# Side-chain preferences of a nanobody against glyceraldehyde 3-phosphate phosphatase

An aspartate, offering both its charge and its backbone to a partner, marks the site studied here on glyceraldehyde 3-phosphate phosphatase from Candidatus Altarchaeota. It lies in a loop leading into a hydrophobic strand, near the final helix. All structures and binding effects described here are computed, and none is measured.

Target sequence, possibly a single domain: MKIKAIFFDIDDTLYDSTLQTDMARRNTIRAMIEAGLEIEEDEGIKALNEIVEKFGSNYGYHLNELLREFGYEENPRIIAAGIVAYHSTKIAYLVPFPDTIPTLLKLRDLGYGLGVITDGIAVKQWEKLIRLGLQHFFDSVIISEEIGIEKPNPEMFKIAARKIKCKPEEAIMVGDRIDKDIVGANKVGMLTVQLMHGKHMDEIPKNPDEEPDYIISNLRDILKVLKEIKKRN

Starting nanobody: QVQLQESGGGLVQAGGSLRLSCAASGYTSSINRMGWYRQAPGKEREFVAAIYSIGGTDYADSVKGRFTISRDNAKNTVYLQMNSLKPEDTAVYYCAAREPGTKTDGYWGQGTQVTVSS

This is the structural model for those sequences.
């Protein structure tokens, strides 16, 4: 099988989104406490995590709900302190893994097409790529909002392969989520590589659709996978 | 064709250790994943651990921290180091091997018995 293209997820694949989110929520709570919120830090972090779980990450009033849960009246100063810390931290931690750019450059030098398959709001996903400095690497960027379907829907992966002008069997999907990246790519016959990073790394395959072809610990190890595939051809 | 031969099973007291070996022969260059499964009497076969040709490993939750899978490429042999053994680890342990893209293990050993006494 000749590989022509490699597709990536963004979060926990090209950068450490688990660390980014953990630090952003922690700094949010710390800033709110410094602004006058009298709670224990760990209690605040736990409550914020539960609020985000309940209302979703795109809900605009997480910090208002947090104050309500601790019996506070709405306080714009405390909320603003949290918002500033949250956004400042998200930007500070939006950096690629040390091996992301060197790996993408080497793959491009070897002649592979590069793409992204990601769930999310289109403007937000492009903002991530631009802030990471990755916007010029990819020949195919498929975002769920723009096509109206999400991973693991196999059509999302078929669209990505068509846009880069290869068959699914000629492509690799690299991602951290078994239930989304690995399942979706397996269903269309892509070769699958799980990056063991972030909060999903302890998940175990439950059926053949969830089985990756390879497991890697660092993004650069995709080069070893490609070398092994070439030796078999 | 790939042939798999397990060894190293036996009887051990709880808290003890065993090391299983699986020697692979034949067309082993086609294999990208080798692993261990186990089956206790009256139960379904269950995953224990796997090692990929490029070094990645995966473990069932029930054995994490106690079992270590490793490989000697020169000998085409995979090892399972089993520490802090419990009576619940009693089972026949099977070695299995997989080719890329198949998603299922196409080659199996005959198994080796591990018995952990309390």
């Amino acid at each position: 099988m000749k590989i022509k293209a490699i597709f990536f997820d963004i979060d926990d694949t090209l950068y450490d989104s688990t660390l980014q989110t953990d630090m952003a929520r922690r700094n949010t709570i710390r800033a709110m406490i410094e602004a006058g919120l009298e709670i224990e830090e760990d209690e605040g972090i736990k409550a914020l995590n539960e609020i985000v779980e309940k209302f979703g990450s795109n809900y605009g009033y997480h910090l208002n709900e947090l104050l309500r849960e601790f019996g506070y009246e709405e306080n714009p100063r405390i909320i603003a302190a949290g918002i500033v810390a949250y956004h400042s931290t998200k930007i500070a931690y939006l950096v690629p893994f040390p091996d992301t750019i060197p790996t993408l450059l080497k793959l491009r030098d070897l002649g592979y097409g590069l793409g992204v398959i990601t769930d999310g709001i289109a403007v937000k996903q492009w903002e991530k790529l631009i802030r990471l400095g990755l916007q010029h690497f990819f020949d195919s960027v498929i975002i769920s909002e723009e096509i109206g379907i999400e991973k693991p829907n196999p059509e999302m992966f078929k669209i990505a392969a068509r846009k880069i002008k290869c068959k699914p069997e000629e492509a690799i999907m690299v991602g951290d989520r078994i239930d989304k990246d690995i399942v979706g790519a397996n269903k269309v016959g892509m070769l699958t590589v799980q990056l063991m990073h972030g909060k999903h790394m302890d998940e175990i395959p439950k059926n053949p659709d969830e089985e990756p072809d390879y497991i890697i610990s660092n993004l650069r190890d995709i080069l070893k996978v490609l070398k092994e595939i070439k030796k078999r051809n | 064709q790939v042939q798999l031969q397990e060894s190293g099973g036996g009887l051990v007291q709880a808290g003890g250790s065993l090391r299983l070996s699986c020697a692979a022969s034949g067309y082993t260059s086609s294999i990208n994943r080798m692993g261990w499964y186990r089956q206790a009497p009256g139960k379904e076969r269950e995953f224990v651990a796997a090692i990929y040709s490029i070094g990645g490993t995966d473990y069932a939750d029930s054995v994490k921290g106690r079992f270590t899978i490793s490989r000697d490429n020169a000998k085409n042999t995979v090892y399972l180091q089993m520490n802090s053994l419990k009576p619940e680890d009693t089972a026949v342990y099977y070695c299995a091997a997989r080719e890329p893209g198949t998603k299922t293990d196409g080659y199996w050993g005959q198994g080796t018995q591990v018995t952990v006494s309390s």

Both chains are numbered sequentially, without an antibody numbering scheme. Mutations are always in the nanobody, and each candidate is made from and compared with the incumbent, the best design so far.

## 1. Ser29Ala, Tyr52His and Tyr59Ile

Together these mutations are predicted to weaken binding greatly, leaving no reliable pose. Tyr52 in CDR2 lies against target Asp213, Tyr214 and Ile215, whereas Ser29 and Tyr59 only graze the target. The smaller, more polar histidine is the likeliest cause, though it is not tested alone.

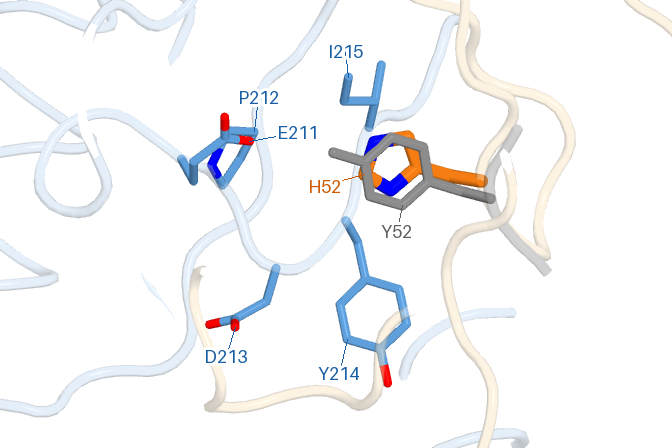
Tyr52His beside target Asp213, Tyr214 and Ile215, with the old side chain gray, the new one orange and the target blue. Each close-up shows one of several predicted models, with close polar atoms joined by dashes; only those that persist from model to model count as bonds in the text.

## 2. Ser30Glu

Predicted binding is essentially unchanged, and the incumbent stays. Serine and glutamate at this CDR1 position both just brush target Arg232, so the added negative charge forms no salt bridge.

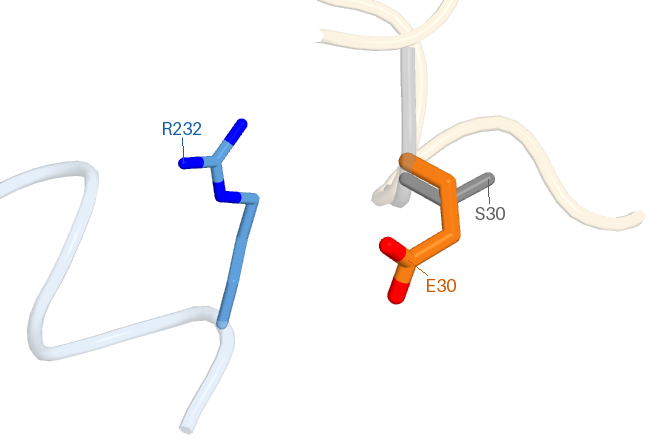
Ser30Glu near target Arg232.

## 3. Asn32Ala

This mutation is predicted to weaken binding, and the pose becomes uncertain. Asn32 in CDR1 hydrogen-bonds to the backbone of target Asp213 and rests against Tyr214. Alanine lacks the amide and much of the reach, which probably explains the loss.

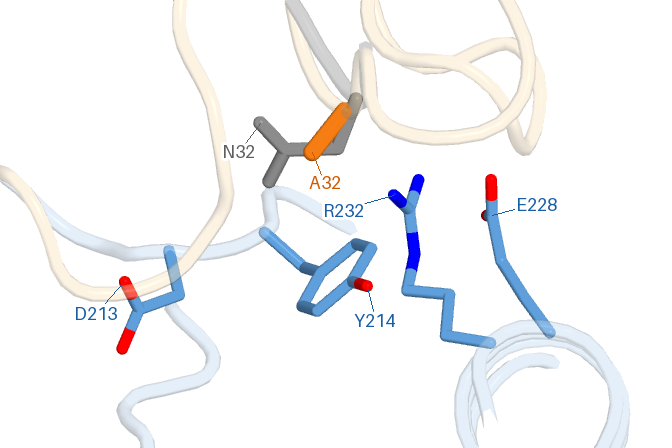
Asn32Ala with target Asp213 and Tyr214.

## 4. Ile31Gln, Lys103Gln and Thr104Tyr

Predicted binding is much weaker, with no dependable placement. Lys103 in CDR3 forms a salt bridge with target Asp213, hydrogen-bonds to Asn186, Thr192 and the Glu211 backbone, and lies along Pro208. Neutral glutamine cannot keep the salt bridge. However, Ile31, whose backbone bonds to target Arg232, and Thr104, at the fringe of Pro208, may also contribute.

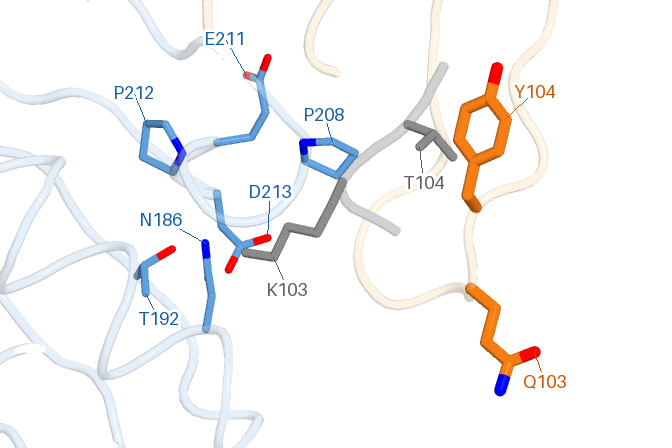
Lys103Gln and Thr104Tyr, laid onto the incumbent's pose, near target Asn186, Pro208 and Asp213.

## 5. Asn32Gly, Ser53Arg and Arg98Ser

The model predicts far weaker binding and cannot settle on a pose. The mutations remove the Asn32 amide that meets target Asp213, the Ser53 hydroxyl bonded to Glu228, and the Arg98 charge paired with Glu211. Every CDR is affected, so their shares cannot be separated.

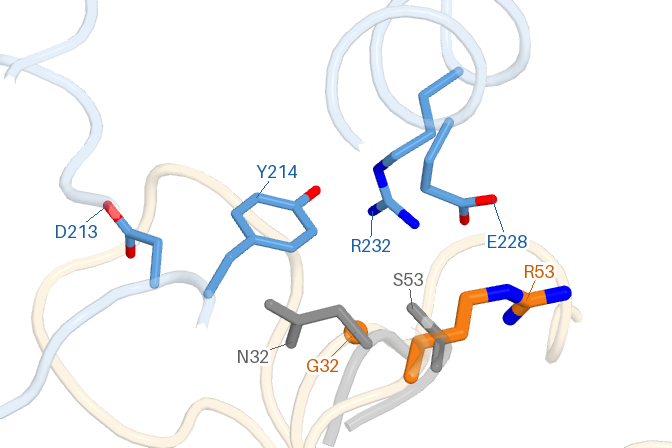
Ser53Arg and Asn32Gly with target Asp213, Tyr214 and Glu228.

## 6. Asp58Asn, Arg98Val and Lys103Tyr

This combination is predicted to weaken binding, and its placement is doubtful. Valine and tyrosine strip CDR3 of the positive charges that pair with target Glu211 and Asp213, a plausible cost beside an acidic loop. The effect of replacing Asp58, which leans on target Ile215, is unresolved.

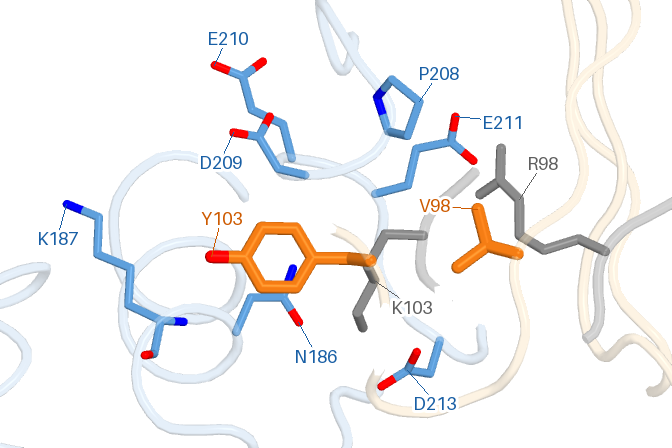
Lys103Tyr and Arg98Val near target Asn186, Glu211 and Asp213.

## 7. Tyr52Leu

Predicted binding is much weaker, and no trustworthy pose remains. Leucine is hydrophobic but lacks the broad, flat ring that tyrosine spreads over target Asp213, Tyr214 and Ile215. This single mutation suggests that the surface needs size and shape as well as hydrophobicity.

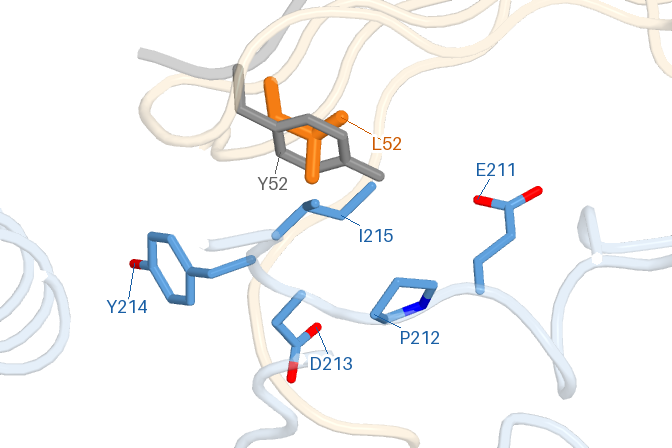
Tyr52Leu against target Asp213, Tyr214 and Ile215.

## 8. Ile31Leu, Tyr52Met and Lys103Arg

These mutations are predicted to weaken binding severely, leaving the pose unresolved. Methionine removes the ring from the surface around target Tyr214, while leucine alters the branching of a residue whose backbone meets Arg232. Arginine retains the charge that faces Asp213, but its own effect cannot be read in this company.

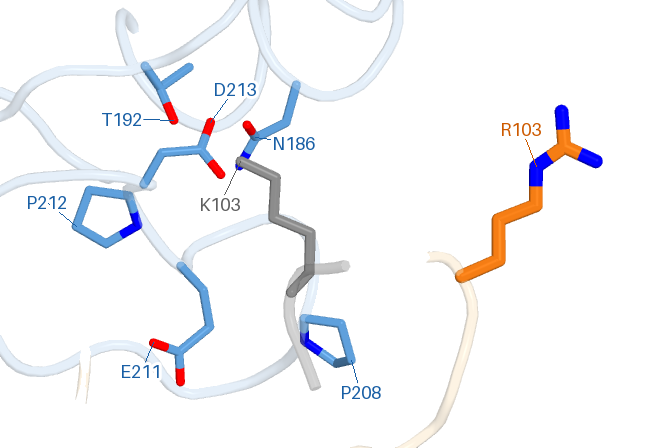
Lys103Arg, laid onto the incumbent's pose, among target Asn186, Thr192, Glu211 and Asp213.

## 9. Gly101Arg

Predicted binding is stronger, and this candidate becomes the incumbent. Gly101 in CDR3 offers only a backbone hydrogen bond to target Asp213. Arginine keeps that bond, lies against Leu191 and hydrogen-bonds to the backbone of Glu169. Its long aliphatic stem and polar tip appear to suit a hydrophobic patch bordered by accessible backbone.

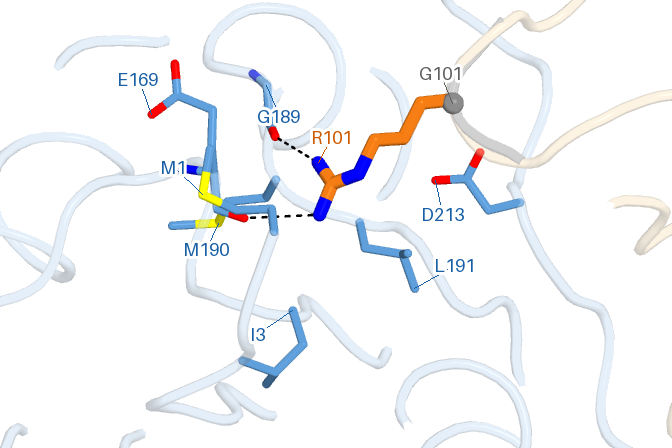
Gly101Arg with target Glu169, Leu191 and Asp213.

## 10. Ser29Asn, Tyr52Pro and Arg101Lys

Much weaker binding is predicted, without a credible pose. Proline removes the ring that covers target Asp213 to Ile215 and may distort CDR2. Lysine may not reproduce the bond from Arg101 to target Glu169, and Ser29 now has a backbone bond to Arg232 at stake. Given candidate 7, losing Tyr52 could suffice.

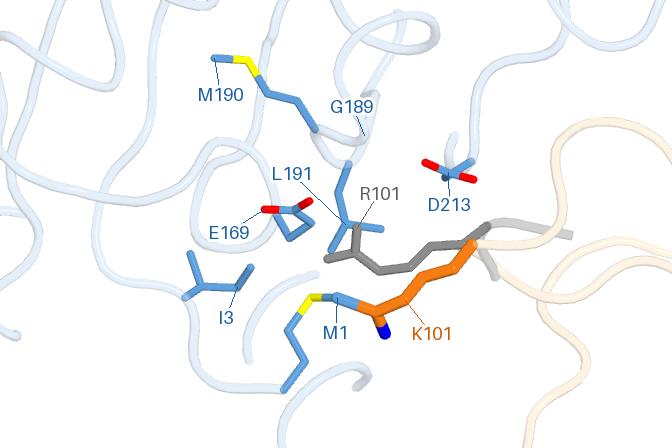
Arg101Lys near target Glu169, Leu191 and Asp213.

## 11. Ile31Leu

Alone, this mutation is predicted to weaken binding sharply, and the nanobody has no secure placement. The contacts do not explain this, since Ile31 bonds to target Arg232 through backbone atoms that leucine shares. Its β-branched side chain may help shape CDR1.

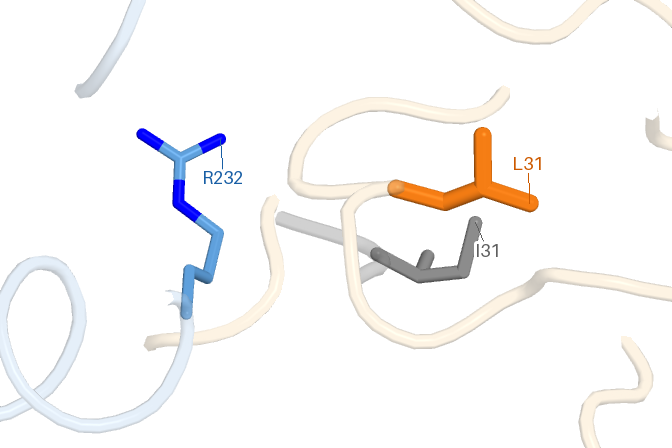
Ile31Leu near target Arg232.

## 12. Ser29Pro, Asp58Arg and Lys103Arg

The trio is predicted to strengthen binding greatly and is carried forward with Arg101 as the new incumbent. Asp58 by now only skims target Pro205 and Ile215, whereas the longer Arg58 rests on Pro205 and hydrogen-bonds to Gln194.

Arg103 keeps the salt bridge to target Asp213, the bond to Asn186 and the packing against Asn186, Pro208 and Glu211. It exchanges bonds to Thr192 and the Glu211 backbone for a bond to the Met190 backbone.

Pro29 gives up its backbone bond to target Arg232, but Ser30 gains one, and Arg98 settles against Glu211. No mutation is isolated, so the credit belongs to the set. The result does suggest that Lys103Arg was not the main liability in candidate 8.

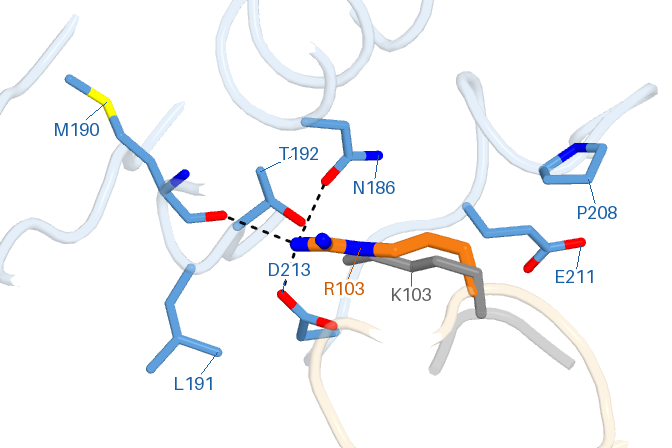
Lys103Arg with target Asn186, Met190, Pro208, Glu211 and Asp213.

## 13. Tyr52Met, Ile54Asn and Arg58Met

Predicted binding is far weaker, and the pose shifts. Met52 and Met58 both lie on target Pro212 and Ile215, abandoning the contacts of Tyr52 with Asp213 and Tyr214 and of Arg58 with Gln194 and Pro205. Polar Asn54 keeps target Tyr214 but loses Lys224 and Val225, which Ile54 also touches.

Although Arg98 gains a salt bridge with target Asp213, Arg103 loses its hold on Met190, Pro208 and Glu211. Changes in CDR2 thus seem to unsettle CDR3 as well.

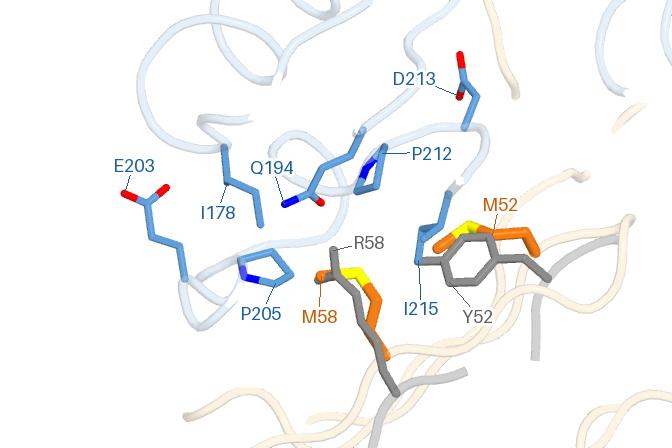
Arg58Met and Tyr52Met near target Gln194, Pro205, Pro212 and Ile215.

## 14. Ile54Val

This mutation leaves predicted binding about the same, and the incumbent is retained. Valine, one carbon smaller, still nestles against target Tyr214, Lys224 and Val225, so either β-branched side chain seems adequate.

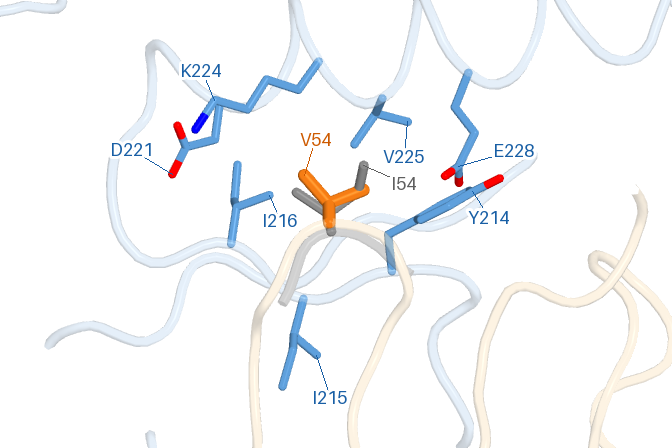
Ile54Val between target Tyr214, Lys224 and Val225.

## What the target favors

The best design is candidate 12, carrying Ser29Pro, Asp58Arg, Gly101Arg and Lys103Arg. Its interface is modelled with confidence, and its predicted binding is much stronger than that of the starting nanobody.

Final sequence: QVQLQESGGGLVQAGGSLRLSCAASGYTPSINRMGWYRQAPGKEREFVAAIYSIGGTRYADSVKGRFTISRDNAKNTVYLQMNSLKPEDTAVYYCAAREPRTRTDGYWGQGTQVTVSS

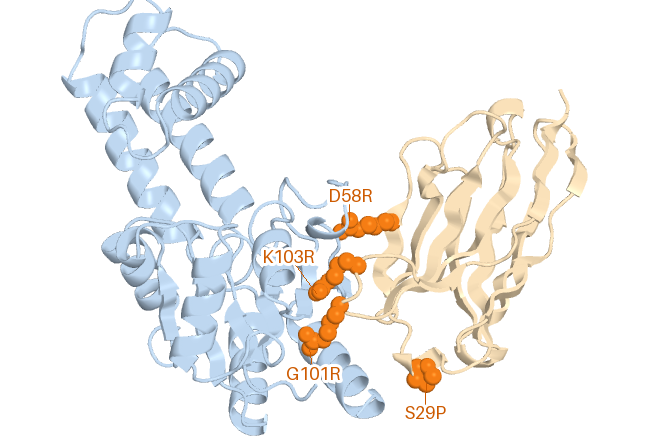
The final complex, with the target pale blue, the nanobody pale orange and side chains that differ from the start as orange spheres.

The predictions favor a CDR3 with long, positive side chains. Nanobody Arg98 and Arg103 pair with target Glu211 and Asp213, while Arg101 crosses Leu191 to the backbones of Glu169 and Gly189. In CDR2, they favor tyrosine at 52 over target Asp213 to Ile215, and isoleucine or valine at 54 between the strand and the final helix. Nanobody Arg58 reaches target Gln194 and Ser53 bonds to Glu228, though neither is tested alone. In CDR1, they favor the Asn32 amide against the target Asp213 backbone and isoleucine at 31, while position 30 tolerates glutamate.

The predictions argue against replacing Tyr52, shortening Asn32 or exchanging Ile31 even for leucine. Less directly, because the evidence comes from combined mutations, they also disfavor removing the positive charges at 98 and 103.